User: The target is a single domain-containing protein from Bruchini.

Target sequence: MGAFVYLLFILATVHFSTAYQEIIPNDPKVNNDPQYHCNTNEKGIGGLANNQTIRIKGDCAEATCKDDKQIIITGCSPVGPPPGCTVLPGDMKKPFPECCFIIACA

Starting antibody Fv, each chain numbered sequentially: VH: EVQLVESGGGLVQPGGSLRLSCAASEISFSDYSMRWVRQAPGKGLEWVSDIRYSGSAYYADSVKGRFSISRDNSKNTMYLQMSDLRAEDTAVYYCARDFGFNLLLPFVWGQGTTVTVSS VL: DIQMTQSPASLSASVGDRVTISCQASQDIGSAVNWYQHKPGRAPKLLIFDASRLQTGVPSRFSGSGSGTHFTLTISSLQPEDIATYYCLQTISVIRTFGGGTKVEIK

Computed backbone of the complex, before any changes:
Amino acid sequence: MGAFVYLLFILATVHFSTAYQEIIPNDPKVNNDPQYHCNTNEKGIGGLANNQTIRIKGDCAEATCKDDKQIIITGCSPVGPPPGCTVLPGDMKKPFPECCFIIACA
Amino acid sequence: EVQLVESGGGLVQPGGSLRLSCAASEISFSDYSMRWVRQAPGKGLEWVSDIRYSGSAYYADSVKGRFSISRDNSKNTMYLQMSDLRAEDTAVYYCARDFGFNLLLPFVWGQGTTVTVSS
Amino acid sequence: DIQMTQSPASLSASVGDRVTISCQASQDIGSAVNWYQHKPGRAPKLLIFDASRLQTGVPSRFSGSGSGTHFTLTISSLQPEDIATYYCLQTISVIRTFGGGTKVEIK
């Protein structure tokens, strides 16, 4: 019972520190299907319903269509390894952000 | 380490065309988004265009319709095809590698190539 | 497009002074700001990314802060080699925009 409450607080705090975000412009010429609110030719995204979030194919990242038609890409933290550290590959089969690479320091 | 070398700059008349090249020394060129940034004499830095690792291209309004960015991953080379050149396109053009979603290598700039548009 | 308004346009300071440069975004961009140093005749150099993260090889006297719409670059003790023009860049939109630049000179 208590462990779940503490875990939720920790997860909320970690979520603040992981966000890499970009905005892709909506391109209404890409698709006429009325089920899609946002559209893009960006590889791995395509058409999105309003408030839909999808895993971007081939990346450890997600795309979200906002009501104002902004497409928000959220991905792994944009850091390189400090000296003396290495990058361990993430598991692309896991959901974002668990698919992100890990920085391992000796 | 990644090194970026720009080429193809020169003197051109208004309305003319040039193609700039940016060659990278690394074999994994395709994993990165690439960028052109320019600086006109006496002016600040101006973003020109990105080509993302996906192949999607984005342009500043000032060049949209006249410039075309492309990449040839087999040659580790990015291009900027410039058409309908105007005096205000006179600048030093830098290529750069963006972080993208692959964060393994540092952000890198080339040393620049100069384009002069003059009668 | 997202506008980046940078201030001041220029400043003069003495060696050892603390220098602060501001950049304001026309909308909330989270922490998606990079700071660049540019010296004439040289390639620009990345100093700070993601508002506050120091790029490898950049001296620790440089720091960045801010989130949302207001961002700062601070040089804690200005050195002669820091004479340059400094630019912020918003990276939240794939349609990128630089601030107008801040020219830093030594008195």

Expert: All structures and outcomes here come from computation, not experiment.

User: What does heavy F99H+N102T+L104Y do?

Expert: It ranks about level with the start, which remains the baseline. Heavy H99 and T102 gain contacts with target Y20/P78 and M92, respectively. Heavy Y104 extends beyond leucine's contact with target V87 to P78–P81 and F101. The broader contact brings no predicted gain.

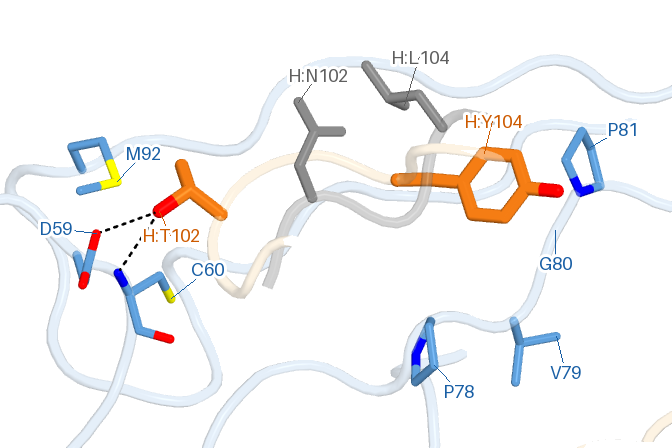
Heavy L104Y and N102T near target P78–P81 and M92, with old side chains gray, new ones orange and target residues blue. Dashes in these pictures mark polar contacts in a single prediction; only those that persist from model to model count as bonds in the text.

User: What about heavy Y53R+Y58S+F101I?

Expert: The predicted loss is large, with no reliable pose. Originally, heavy Y53 and Y58 hydrogen-bond to target D59 and E42, while heavy F101 lies against target Y20 and I73. Any of these aromatics could be missed.

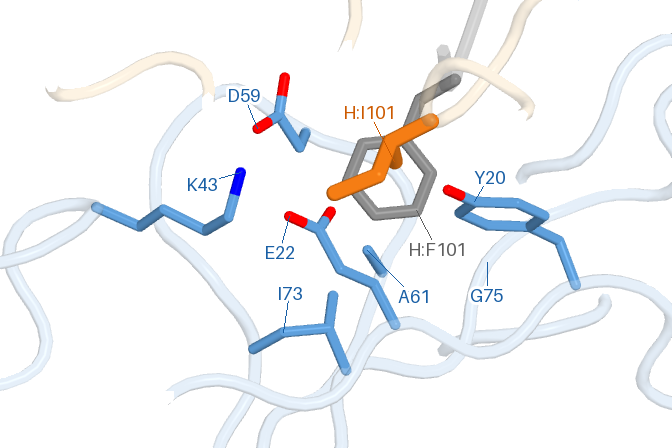
Heavy F101I with target Y20, D59 and I73.

User: And light R53H+S93T?

Expert: The pair is predicted to be harmless, but isn't kept. Light H53 retains arginine's contact with target V79 without its hydrogen bond to S77, suggesting that bond is dispensable. Light T93, like serine, only grazes target I23.

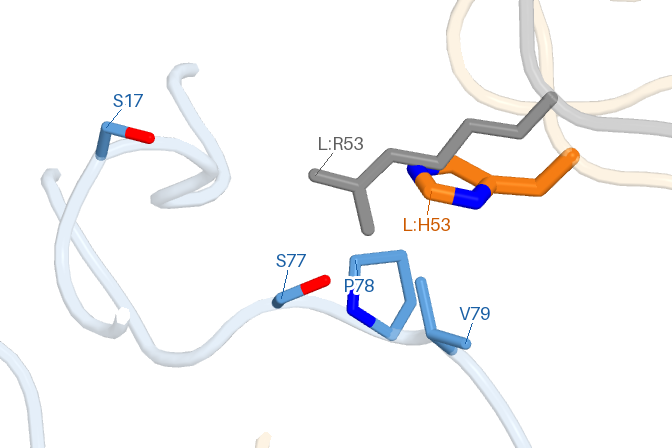
Light R53H with target S77, P78 and V79.

User: How does heavy F99H fare alone?

Expert: The ranking is essentially unchanged, so the baseline stays. Histidine settles against target Y20, whereas phenylalanine has no steady contact.

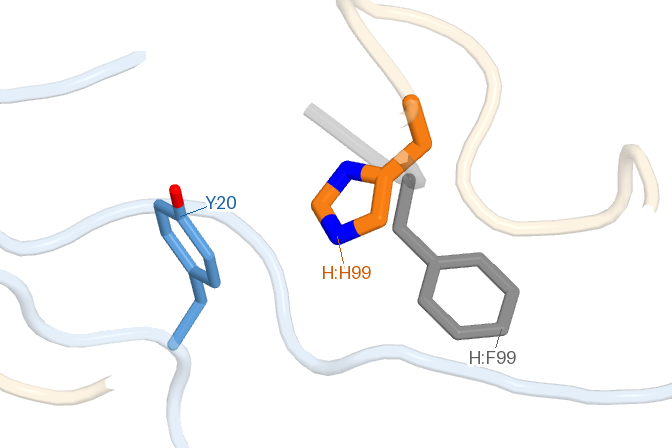
Heavy F99H beside target Y20.

User: And heavy F99H+F101L with light D50W?

Expert: This is a predicted gain and becomes the baseline. Heavy H99 hydrogen-bonds to target Y20, and heavy residue 101 trades target Y20 and I73 for D59. Light W50 rests against target Y20 and P78, where aspartate has no lasting contact. A broad indole plausibly suits those rings, but the mutations share credit; heavy F99H alone is insufficient.

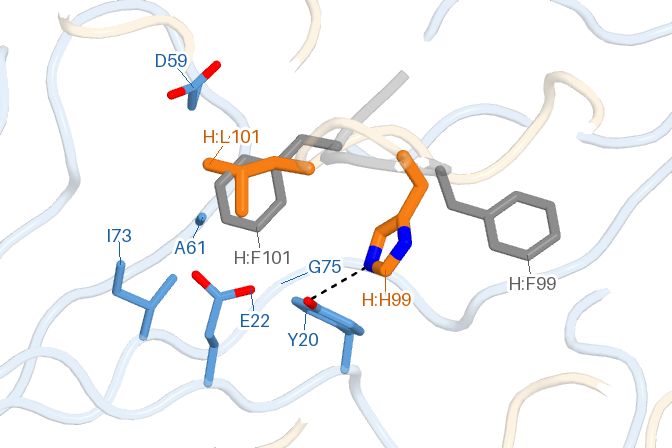
Heavy F101L and F99H with target Y20, D59 and I73.

User: What comes of heavy N102T with light S31N?

Expert: The modelled interaction holds steady, and neither is adopted. Heavy residue 102 skims target F101 before and after, while light N31 just reaches target S17. Both seem peripheral.

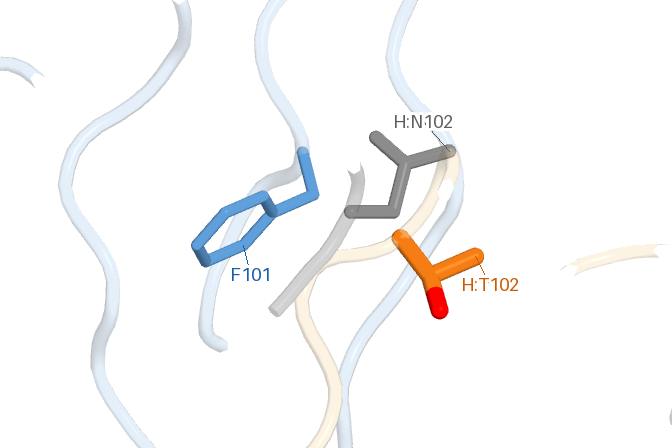
Heavy N102T near target F101.

User: What about heavy S56Q+Y58E?

Expert: It ranks far worse and has no dependable pose. In the baseline, heavy S56 brushes target N41 and E42, while heavy Y58 leans on target P25 and hydrogen-bonds to E42. Glutamate removes that ring and may repel target E42, though the bulkier glutamine could also contribute.

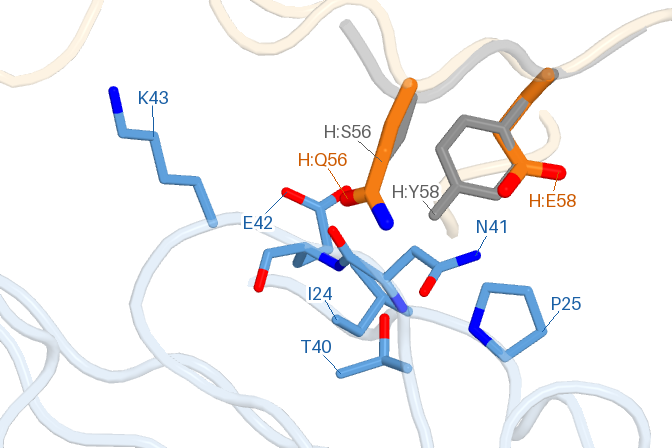
Heavy S56Q+Y58E laid onto the earlier design's pose, near target P25, N41 and E42.

User: What does heavy L104Y do by itself?

Expert: It is predicted to be harmless, leaving the baseline in place. Tyrosine keeps leucine's contacts with target V87 and F101 but loses V79. Either side chain appears to suit this nonpolar patch.

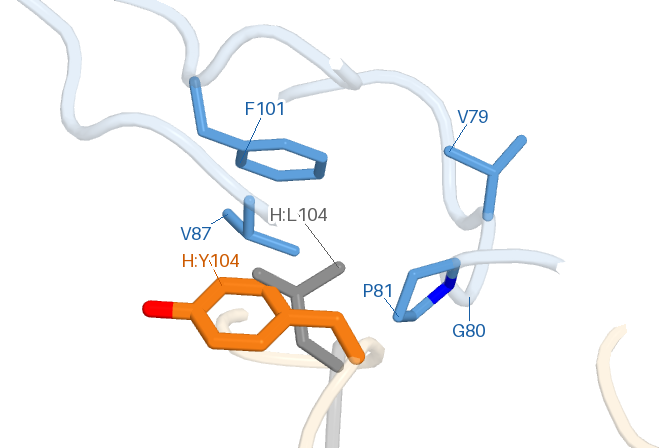
Heavy L104Y with target V79, V87 and F101.

User: And heavy S33P+L104Y?

Expert: The modelled interaction gets stronger, and both mutations join the baseline. Heavy Y104 again touches target V87 and F101, while heavy residue 33 makes no steady contact before or after. Heavy S54 switches its hydrogen bond from target E42 to the N41 backbone. Since L104Y alone is neutral, proline appears to matter, perhaps by stiffening its loop or working together with the tyrosine.

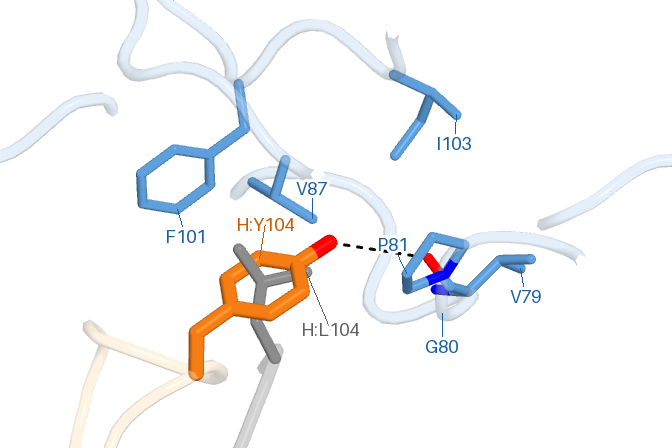
Heavy L104Y with target V79, V87, F101 and I103.

User: What happens with heavy L101F?

Expert: That is a large predicted loss. Phenylalanine keeps leucine's contacts with target Y20, D59 and I73 and adds I56 and A61, while light R53 loses its packing against target P78 and G80. The ring, present at the start, may fit the remodelled interface poorly, but contacts alone don't explain the drop.

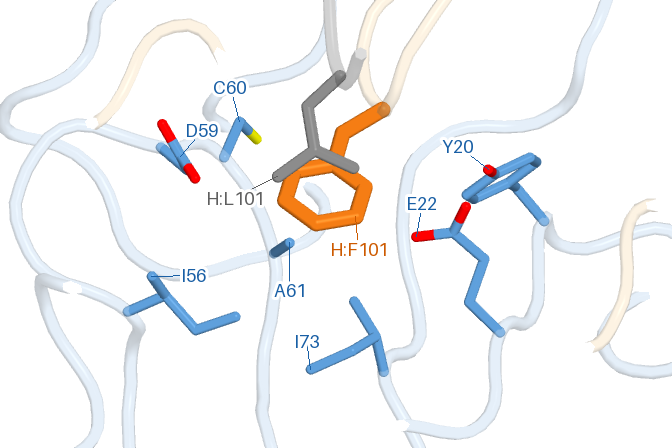
Heavy L101F among target Y20, I56, D59, A61 and I73.

User: How about light R53I?

Expert: It is predicted to be helpful and is carried forward. Isoleucine gives up arginine's hydrogen bond to the target P78 backbone and its G80 contact, but stays against P78 and V79. Light F49 also gains target Y20 and P78. A compact hydrophobic side chain probably matches this surface better than a long charged one.

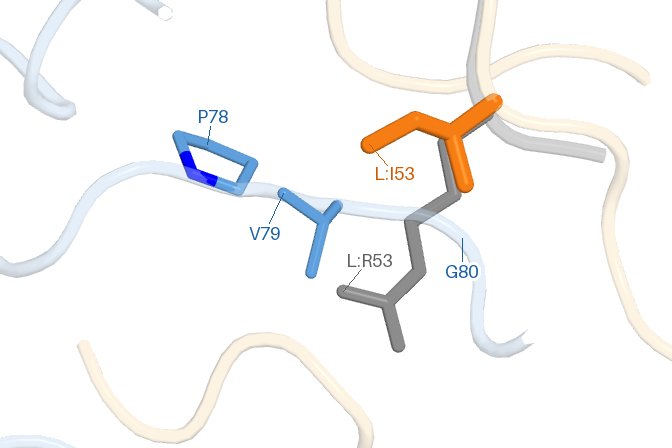
Light R53I with target P78, V79 and G80.

User: And heavy G100L with light W50F?

Expert: This variant is a poorer predicted binder. Heavy L100 presses on target Y20, which glycine scarcely reaches. Light F50 keeps target Y20 and P78 but exchanges Q21 for T18. Heavy Y104 also loses its hydrogen bond to the target V79 backbone. Either glycine's flexibility or tryptophan's breadth may be missed.

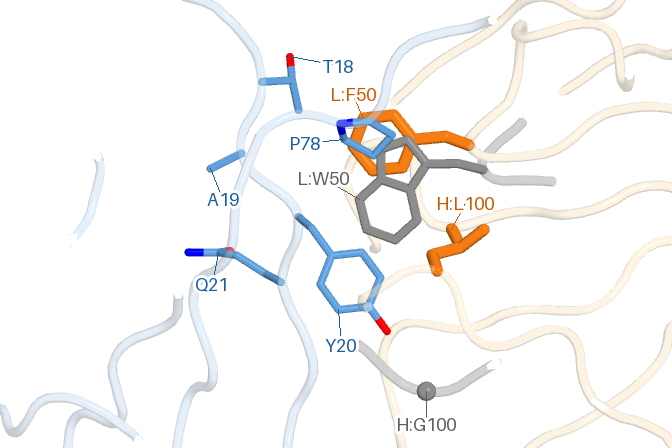
Light W50F and heavy G100L with target T18, Y20, Q21 and P78.

User: What does heavy L103I+Y104F do?

Expert: It ranks about the same, so the baseline stands. Heavy residue 103 keeps target P78 and swaps Y20 for F101. Heavy F104 still covers target V79, V87 and F101 without tyrosine's hydrogen bond, suggesting that packing matters more here than the hydroxyl.

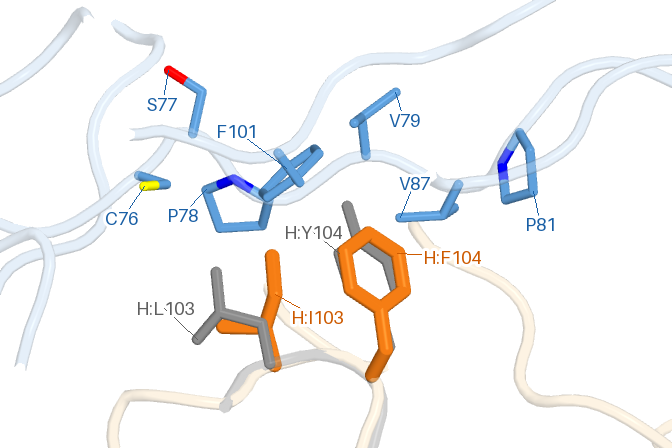
Heavy Y104F and L103I with target P78, V79, V87 and F101.

User: What about light I53D+I92L?

Expert: The modelled interaction gets much weaker. Light D53 keeps target V79 and hydrogen-bonds to the G80 backbone, but loses P78. Light L92 preserves isoleucine's contacts with target Q21 and I23, including the backbone hydrogen bond. A carboxylate on a nonpolar patch is the likelier cause, though neither mutation is isolated.

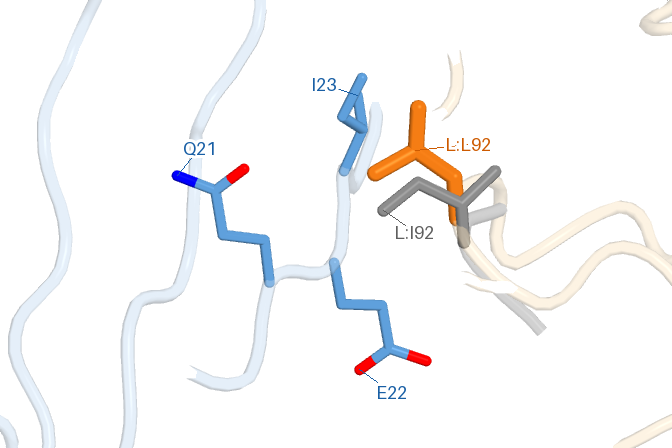
Light I92L with target Q21, E22 and I23.

User: And heavy Y58F+L101V?

Expert: It is a far poorer predicted binder. Heavy F58 still meets target P25 but lacks the hydroxyl that bonds to E42. The shorter heavy V101 keeps target Y20 while losing D59 and I73. Either change could be responsible.

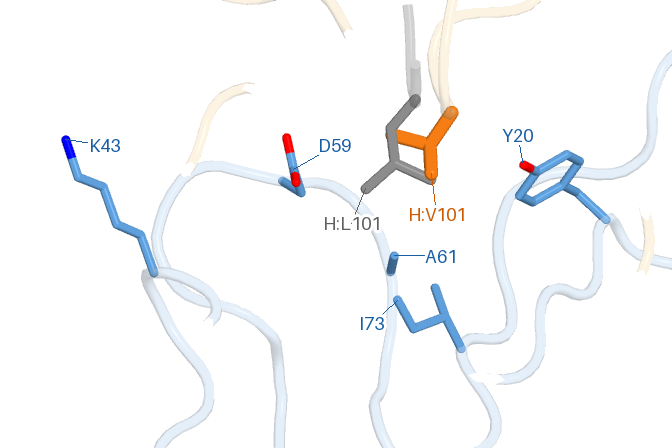
Heavy L101V with target Y20, D59 and I73.

User: Which design ranks best overall?

Expert: The one with heavy S33P+F99H+F101L+L104Y and light D50W+R53I. It is a large predicted gain over the start, with a confidently modelled interface.

Its sequence: VH: EVQLVESGGGLVQPGGSLRLSCAASEISFSDYPMRWVRQAPGKGLEWVSDIRYSGSAYYADSVKGRFSISRDNSKNTMYLQMSDLRAEDTAVYYCARDHGLNLYLPFVWGQGTTVTVSS VL: DIQMTQSPASLSASVGDRVTISCQASQDIGSAVNWYQHKPGRAPKLLIFWASILQTGVPSRFSGSGSGTHFTLTISSLQPEDIATYYCLQTISVIRTFGGGTKVEIK

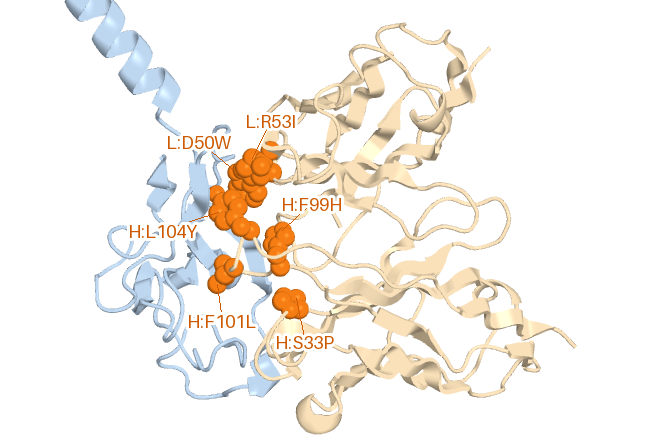
The whole final complex, target pale blue and binder pale orange, with side chains that differ from the start as orange spheres.

User: What does this target want from a binder?

Expert: The predictions favor hydrophobic cover over target Y20, P78 and V79, supplied by light F49, W50 and I53 and heavy L103. Heavy position 101 does best with leucine, reaching target Y20, D59 and I73. Heavy 104 accepts leucine, tyrosine or phenylalanine against target V87 and F101, and heavy P33 appears to help indirectly.

The best model also pairs charges: heavy R52 forms salt bridges with target E22 and E42, and light R96 with E22. Heavy Y58 offers a ring to target P25 and a hydroxyl to E42, while light I92 and V94 make backbone hydrogen bonds with target I23.

The predictions argue against restoring phenylalanine at heavy 101. Less certainly, because these mutations come in combinations, they disfavor isoleucine or valine there, replacing heavy Y58, aspartate at light 53, and enlarging heavy G100 while shrinking light W50.